An antibody Fv against a DUF6916 domain-containing protein

The surface this antibody covers, on a DUF6916 domain-containing protein from Pseudomonadaceae, consists of a patch of strands and the loops beside it, where hydrophobic side chains lie among polar and charged ones.

Target sequence: MLNLISAEHFLQLQGQVCEFAADTGETLLLRVDSVNLKPNARMPSASAETRVPFSVGLTAMQPTRFMDGSCTVELPQLGRVSQLMVLREAALDRDPTQHYFQILFN

Starting design: VH: QVQLVESGAEVKKPGSSVKVSCKASGGSLREHFVSWVRQAPGRGLEWMGRFFPQLDKANYAQNFPGRVTITADKSTSTVYMELRSLTSDDTAVYYCARDEDAGSFGVWGQGTMVTVSS VL: AIRMTQSPSTLSASVGDRVTITCRASQTTDSFIAWYQQKPGKAPKLLIYDETNLLSGVPSRFSGSGSGTEFTLTISSLQPDDFATYYCQQLDSSGIWTFGQGTRLEIK

The predicted pose of the binder on its target:
């Protein structure tokens, strides 16, 4: 299932809020803010048919102490997809009142 | 820049219901939690519940068991709060507020006075 | 739901005083605390979010602190514009908000 996920599944969700069910039982309401393709991050052994690496930037709709963990979300065409590693990241130069997360796909 | 405009004052009889509207000026409420907070005259703030229009998801305070429903219109520009089985204890100003940064209420409506009397 | 109790209910103070308002949660939680100021006839105004973070544009004489079950709002040098009612608010992990009952800060 995870190898069937492409950047396009998240591009269709850009600007929308999705429910991420953490394995801990917490539900995270995260807006899909960015989808960044990372073609230069391909493994040297990857064939031309392998997925282009990408990252998904997410913003929480309410404060949370969640740091990182395995989550389940509903994706277009794929339905419920589990075992997505959602990782907290620093705000950096973004709005410091918001809580930011990412998912990496290699 | 976003303003929340609520519907006008209402006078209601005990046992009836009231539905107050909250409309965003200069934006949509679709991707925001909208909370309802009331304040009886001379009393403190009381959170009633919230609604997230995009997900059709609500959370309600336990102090209003089964009496509060928060909904939105299809355009998600207006959120409604309905309070049923009114008593005189429900006389209050009803505020809508949009959840902003860190879940806190940064944008508030002007308040709607609801008076419940026989 | 977590109960939030503020103390004192009313506080009389003079311009220039340091004042502290306390908010106590009924149990230790992963809650997030905000503080609001309200003047008569007006909607509340957010001052502090996530226990300690001052909202942009709020004077630096306001500060928040606390953890566990006890949280405080401090005004280091009270100004005439600060006479108002103050509310704490917590958000729990289930998406339920609770306000404290309020503290009215009046001129002595």
């Amino acid at each position: 299932m995870l190898n069937l996920i492409s950047a396009e599944h998240f591009l269709q969700l850009q600007g929308q809020v999705c429910e991420f069910a953490a394995d801990t039982g917490e539900t995270l309401l995260l807006r899909v803010d960015s989808v960044n393709l990372k073609p230069n991050a391909r493994m040297p052994s990857a064939s031309a048919e392998t997925r282009v690496p990408f990252s998904v930037g997410l913003t929480a709709m309410q404060p949370t102490r969640f740091m990182d963990g395995s989550c389940t979300v509903e994706l277009p065409q794929l339905g419920r997809v589990s075992q997505l590693m959602v990782l907290r990241e620093a705000a950096l130069d973004r709005d410091p009142t918001q809580h930011y997360f990412q998912i990496l796909f290699n | 820049q976003v303003q929340l405009v609520e519907s006008g004052a209402e006078v209601k009889k005990p046992g009836s219901s009231v539905k107050v509207s909250c409309k965003a000026s200069g934006g949509s409420l679709r991707e925001h939690f909208v909370s309802w907070v009331r304040q009886a005259p001379g009393r403190g703030l009381e959170w009633m519940g919230r609604f997230f229009p995009q997900l059709d998801k609500a959370n309600y305070a336990q102090n209003f068991p089964g009496r509060v429903t928060i909904t939105a219109d299809k355009s998600t520009s207006t959120v409604y709060m309905e309070l049923r089985s009114l008593t005189s204890d429900d006389t209050a100003v009803y505020y809508c507020a949009r959840d902003e940064d860190a879940g806190s209420f940064g944008v508030w409506g002007q308040g709607t006075m609801v008076t419940v009397s026989s | 739901a977590i109960r939030m109790t503020q103390s004192p209910s009313t506080l009389s103070a003079s311009v220039g005083d340091r004042v502290t308002i306390t908010c106590r949660a009924s149990q230790t939680t992963d809650s997030f605390i905000a503080w609001y100021q309200q003047k008569p006839g007006k909607a509340p105004k957010l001052l502090i979010y996530d226990e300690t973070n001052l909202l942009s544009g709020v004077p630096s004489r306001f500060s928040g602190s606390g953890s566990g079950t006890e949280f405080t709002l401090t005004i280091s040098s009270l100004q005439p514009d600060d006479f108002a009612t103050y509310y704490c608010q917590q958000l729990d992990s289930s998406g339920i908000w609770t306000f404290g009952q309020g503290t009215r800060l009046e001129i002595k």

The structures and binding effects described here are a prediction model's plausible guesses, and none has been measured. Numbering runs sequentially along each chain, not by an antibody scheme. Binder residues are marked VH or VL, and unmarked residues belong to the target.

At the start, VH covers strand residues V17, E19 and L29 and reaches the loops at M61, Q62, T97 and Q98. VL lies over P63 to R65, T97 and H99. Each mutant is built from and compared with the current lead, the best design so far.

The first mutant changes L to F at position 91 and W to Y at position 97, both in VL CDR3. The leucine rests on P63, while the tryptophan has no stable target contact. Predicted binding is much stronger, and this becomes the current lead. VL F91 covers Q62 as well as P63, and VL Y97 stays off the target. Elsewhere, VH D101 meets M61 and the VL S93 backbone hydrogen-bonds to Q62, though VH A102 loses its backbone bond to T97. Broader coverage of the loop may explain the gain, but neither substitution is tested alone.

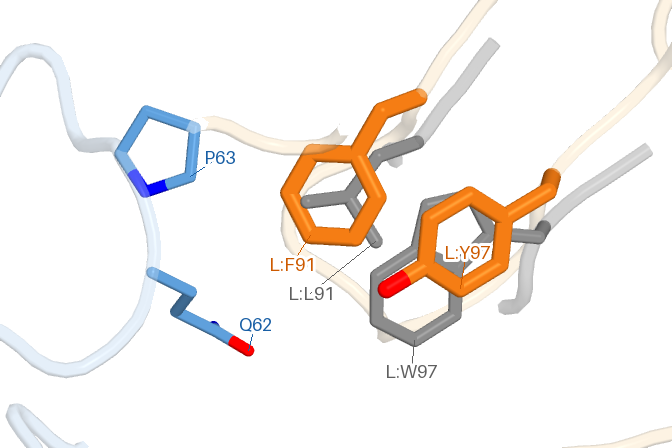
VL L to F at position 91 and W to Y at position 97, with Q62 and P63; old side chains are gray, new ones orange and target residues blue. These views use one predicted model apiece and draw its polar contacts as dashes; the description keeps to bonds found in a majority of the models.

In VL CDR1, the next mutant changes D to T at position 30 and F to I at position 32. The aspartate grazes R65, and the phenylalanine lies against P63, T64, R65 and H99. The pair ranks far lower and is dropped. VL T30 now leans on R65, but VL I32 keeps only P63, and the VL S31 backbone loses its hydrogen bond to R65. Isoleucine probably cannot replace the ring's broad face.

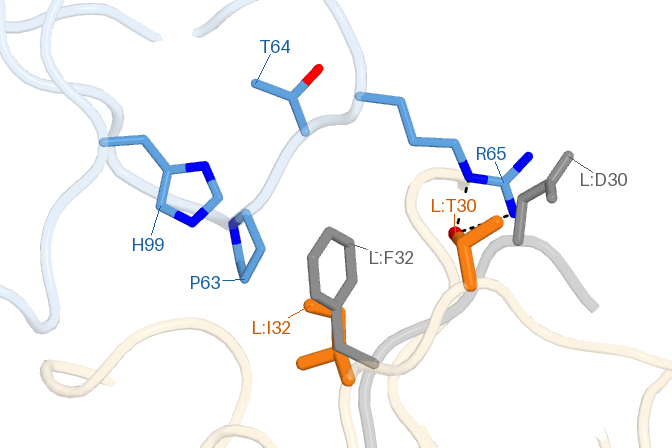
VL D to T at position 30 and F to I at position 32, with P63, T64, R65 and H99.

S to N at position 93 of VL alters the CDR3 residue whose backbone bonds to Q62. Predicted binding is essentially unchanged, so the serine stays. The asparagine hydrogen-bonds to E26 instead, apparently an even trade.

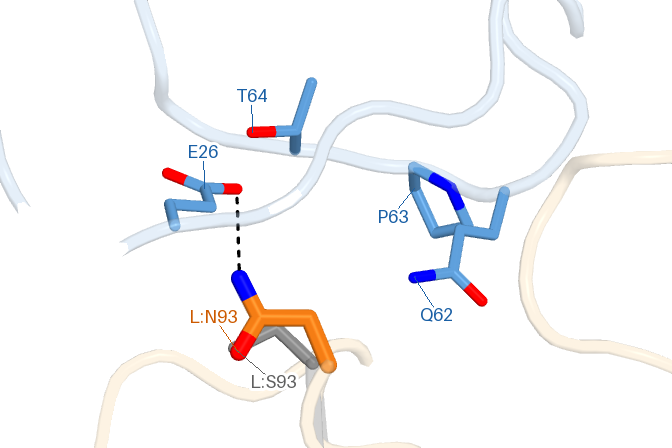
VL S to N at position 93, with E26, Q62, P63 and T64.

In VH CDR3, D to Y at position 101 replaces a residue that touches M61 and hydrogen-bonds to Q98. This mutant is predicted to bind better and becomes the current lead. The tyrosine lies against both M61 and Q98, while VH E31 comes away from V17. A ring may bury more of this surface than aspartate, without the cost of stripping water from a charge.

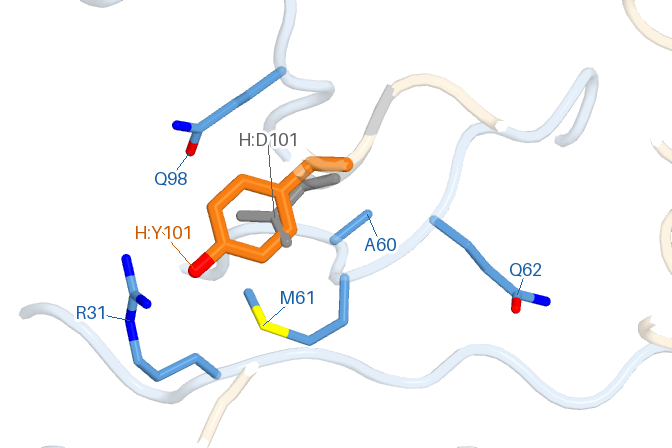
VH D to Y at position 101, with R31, M61, Q62 and Q98.

Y to M at position 101 of VH then exchanges that ring on M61 and Q98 for a flexible chain. The predicted effect is strongly negative, and tyrosine is retained. Methionine leaves both partners for T97, and VH E31 loses a salt bridge with R31, although VH F33 gains Q62. Hydrophobicity alone seems insufficient if the side chain settles away from M61.

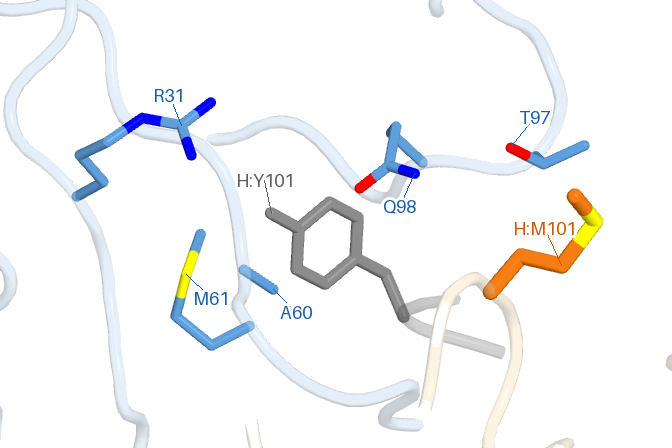
VH Y to M at position 101, with M61, T97 and Q98.

Next door, A to W at position 102 of VH enlarges a residue that only brushes P63 and T97. The substitution is computed to be favorable and is carried forward. Tryptophan presses against T97 and hydrogen-bonds to it, and VH E31 returns to V17. The indole offers both a nonpolar face and a hydrogen-bond donor, which likely suits threonine's mixed character.

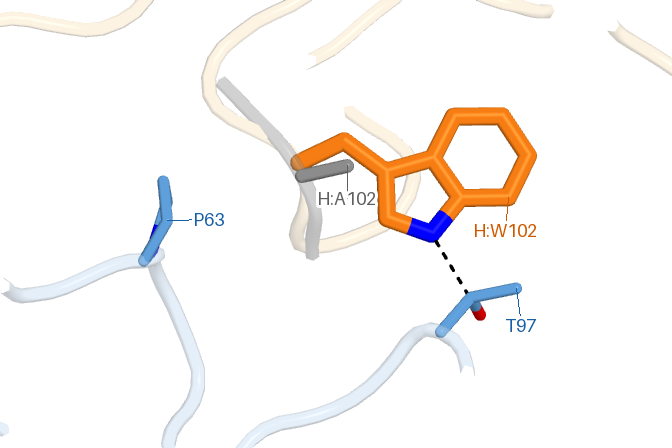
VH A to W at position 102, with P63 and T97.

In the VL framework, Y to T at position 49 removes another ring resting on T97. The mutant ranks about level with the current lead and is not kept. Threonine makes no lasting target contact, suggesting that this contact with T97 is dispensable.

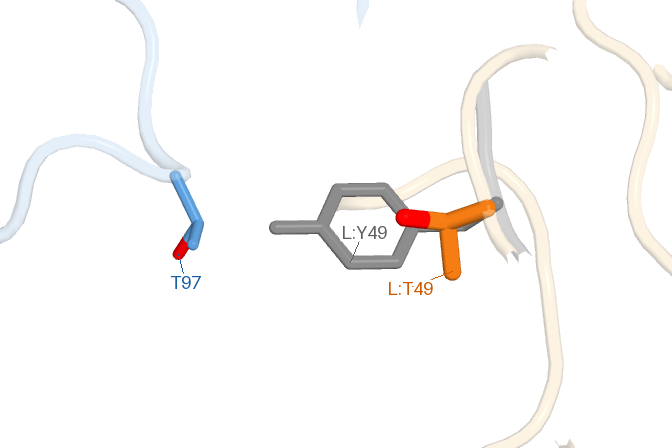
VL Y to T at position 49, with T97.

Two substitutions come together in VH CDR1: R to I at position 30 and E to L at position 31. The arginine skims G15, while the glutamate touches V17 and forms a salt bridge with the target's R31. Predicted binding hardly moves, and the current lead stands. VH I30 has no stable contact, and VH L31 only grazes G15, V17, R31 and M61. The salt bridge may be worth little, as is common for ion pairs exposed to water.

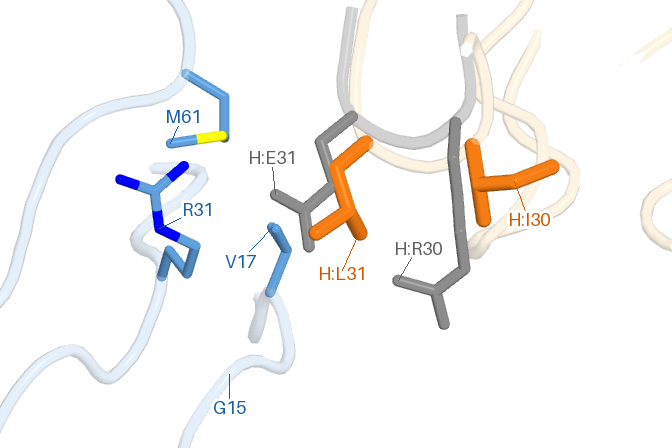
VH R to I at position 30 and E to L at position 31, with G15, V17, R31 and M61.

R to T at position 30 of VH changes only the arginine that skims G15. The predicted effect is neutral, and arginine stays. Threonine makes no persistent contact and VH E31 slips off V17, so both lost contacts appear minor in this setting.

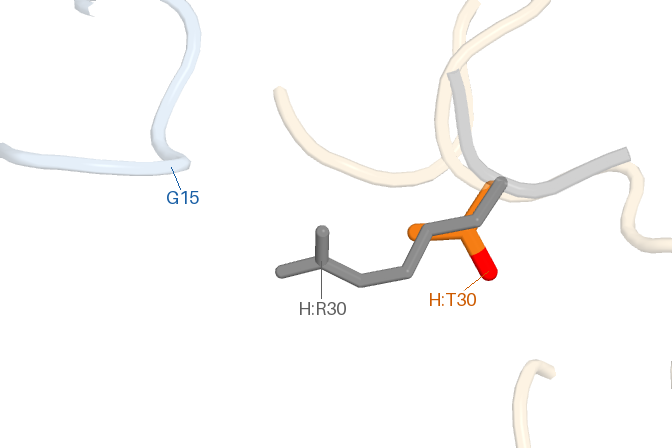
VH R to T at position 30, with G15.

Y to N at position 49 of VL again replaces the framework ring on T97. This mutant is predicted to bind worse and is set aside. Asparagine loses hold of the target, while VH L55 picks up L29. Since threonine gives up T97 without penalty, the contacts do not explain the difference.

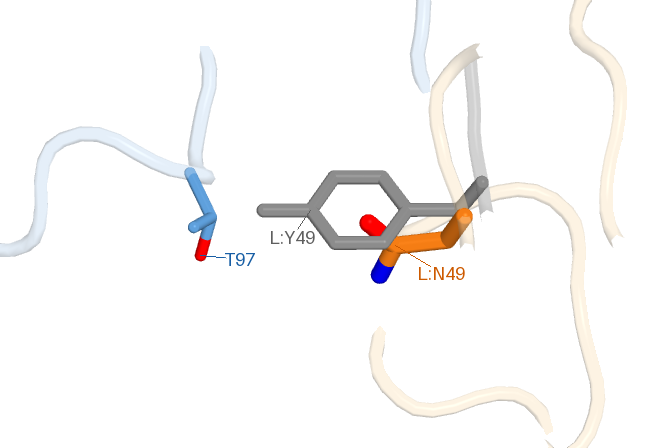
VL Y to N at position 49, with T97.

In VH CDR2, R to K at position 50 accompanies F to I at position 52. The arginine hydrogen-bonds to Q62, and the phenylalanine spans V17 and M61. Predicted binding is much weaker, so neither substitution is kept. Lysine preserves the Q62 bond, but isoleucine shifts to L29. VH E31 loses V17, VH Q54 loses its bond to the V17 backbone, and VH Y101 loses M61. New contacts from VH F33 to M61 and Q62, and from VH L55 to E19, apparently fail to compensate. The ring may organize this region, though the lysine could share the blame.

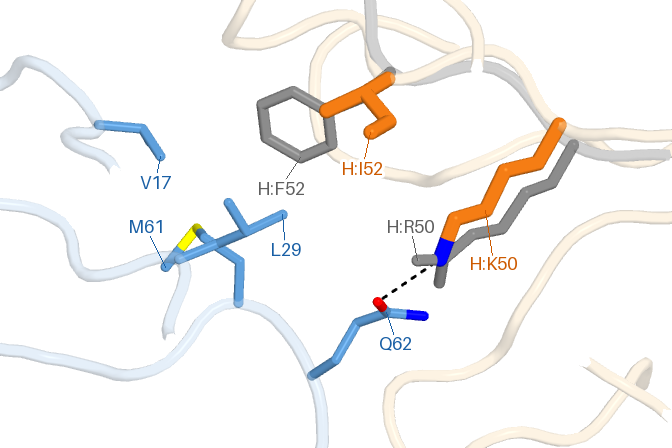
VH R to K at position 50 and F to I at position 52, with V17, L29, M61 and Q62.

Another mutant combines E to L at position 31 of VH with D to T at position 50 of VL, in CDR2. The glutamate touches V17 and pairs with R31, and the aspartate pairs with R65. It ranks about the same, leaving the current lead in place. The leucine makes only glancing contacts and the threonine no stable ones, so these salt bridges seem to bring little net benefit.

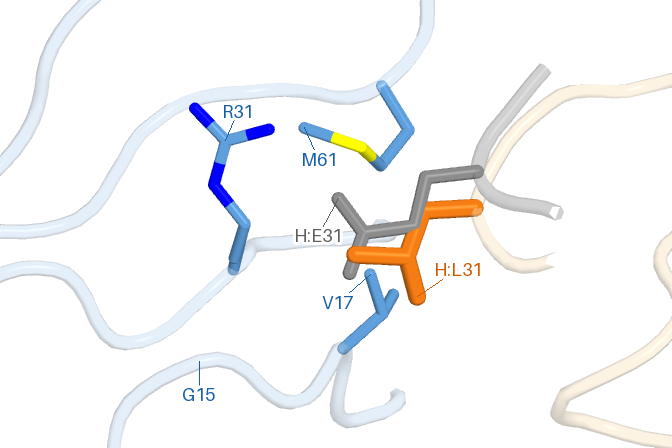
VH E to L at position 31, with G15, V17, R31 and M61.

E to I at position 31 of VH comes next, with Y to F at position 49 of VL. The glutamate contacts V17 and R31, and the tyrosine rests on T97. The predicted effect is positive, and both substitutions enter the current lead. VH I31 keeps V17 without the salt bridge, VL F49 keeps T97, and VH R30 gains a hydrogen bond to the G15 backbone. Keeping the packing while shedding polar groups may help, but the two contributions cannot be separated.

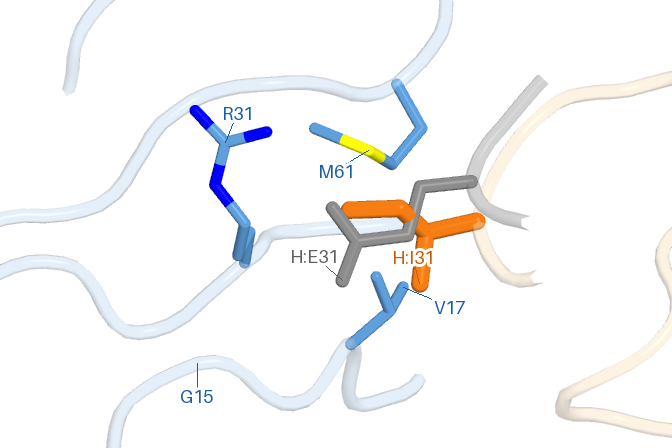
VH E to I at position 31, with G15, V17, R31 and M61.

I to L at position 31 of VH moves the branch point of the side chain on V17. Predicted binding is about equal, and isoleucine stays. Leucine only brushes G15, V17, R31 and M61, and the bond from VH R30 to G15 disappears. Neither that bond nor snug packing at this position therefore looks essential to the preceding gain.

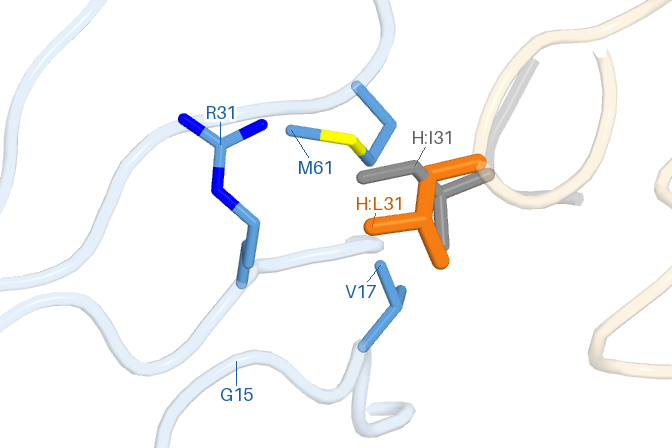
VH I to L at position 31, with G15, V17, R31 and M61.

G to Q at position 103 of VH adds a side chain where CDR3 lightly touches P63. It is computed to be highly unfavorable and is discarded. Glutamine bonds to the M61 backbone and lies against Q62 and P63. However, VH F52 loses M61, and the hydrogen bonds from VH R30 to G15 and VL S31 to R65 vanish. The added bulk probably displaces the surrounding interface, or the loop may need glycine's backbone freedom.

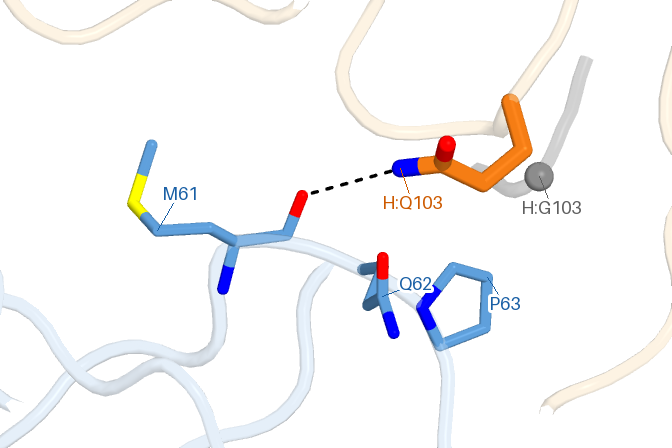
VH G to Q at position 103, with M61, Q62 and P63.

Y to R at position 101 of VH puts a positive charge in place of the ring on M61 and Q98. The mutant ranks alongside the current lead, which keeps its tyrosine. Arginine holds on to M61 but sits near the like-charged R31, and VH L55 gains L29. Its long chain and flat tip may cover M61 well enough to offset any repulsion.

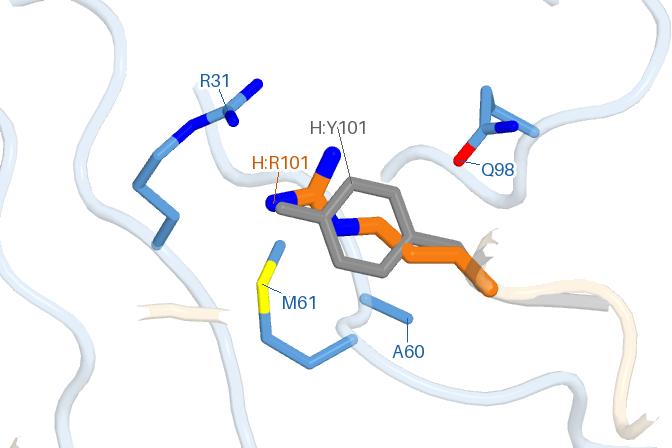
VH Y to R at position 101, with R31, A60, M61 and Q98.

The best design overall carries VH I31, Y101 and W102 with VL F49, F91 and Y97. It is predicted to bind far better than the start, and its interface is modelled with confidence.

Final design: VH: QVQLVESGAEVKKPGSSVKVSCKASGGSLRIHFVSWVRQAPGRGLEWMGRFFPQLDKANYAQNFPGRVTITADKSTSTVYMELRSLTSDDTAVYYCARDEYWGSFGVWGQGTMVTVSS VL: AIRMTQSPSTLSASVGDRVTITCRASQTTDSFIAWYQQKPGKAPKLLIFDETNLLSGVPSRFSGSGSGTEFTLTISSLQPDDFATYYCQQFDSSGIYTFGQGTRLEIK

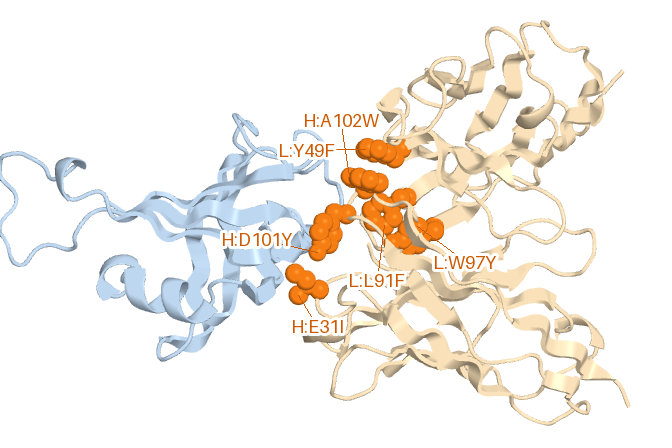
The whole final complex, with the target pale blue, the binder pale orange and side chains that differ from the start as orange spheres.

The predictions favor broad, mostly aromatic side chains laid across this target: VH F52 between V17 and M61, VL F32 over P63 to R65 and H99, VL F91 on Q62 and P63, and VH W102 on T97. Of these, only the tryptophan is tested alone. VH position 101 does best with a large side chain that stays on M61, either tyrosine or arginine. VL position 49 accepts a ring or threonine, while VH positions 30 and 31 tolerate several kinds of side chain.

Around this core, the best design keeps hydrogen bonds to Q62, R65 and the V17 backbone, plus salt bridges from VH K57 to E19 and VL E51 to R65, though their individual worth is not established. The predictions disfavor methionine at VH 101, asparagine at VL 49, the mutants that trade VH F52 or VL F32 for isoleucine, and glutamine in place of VH G103, where new local contacts come at the expense of established ones.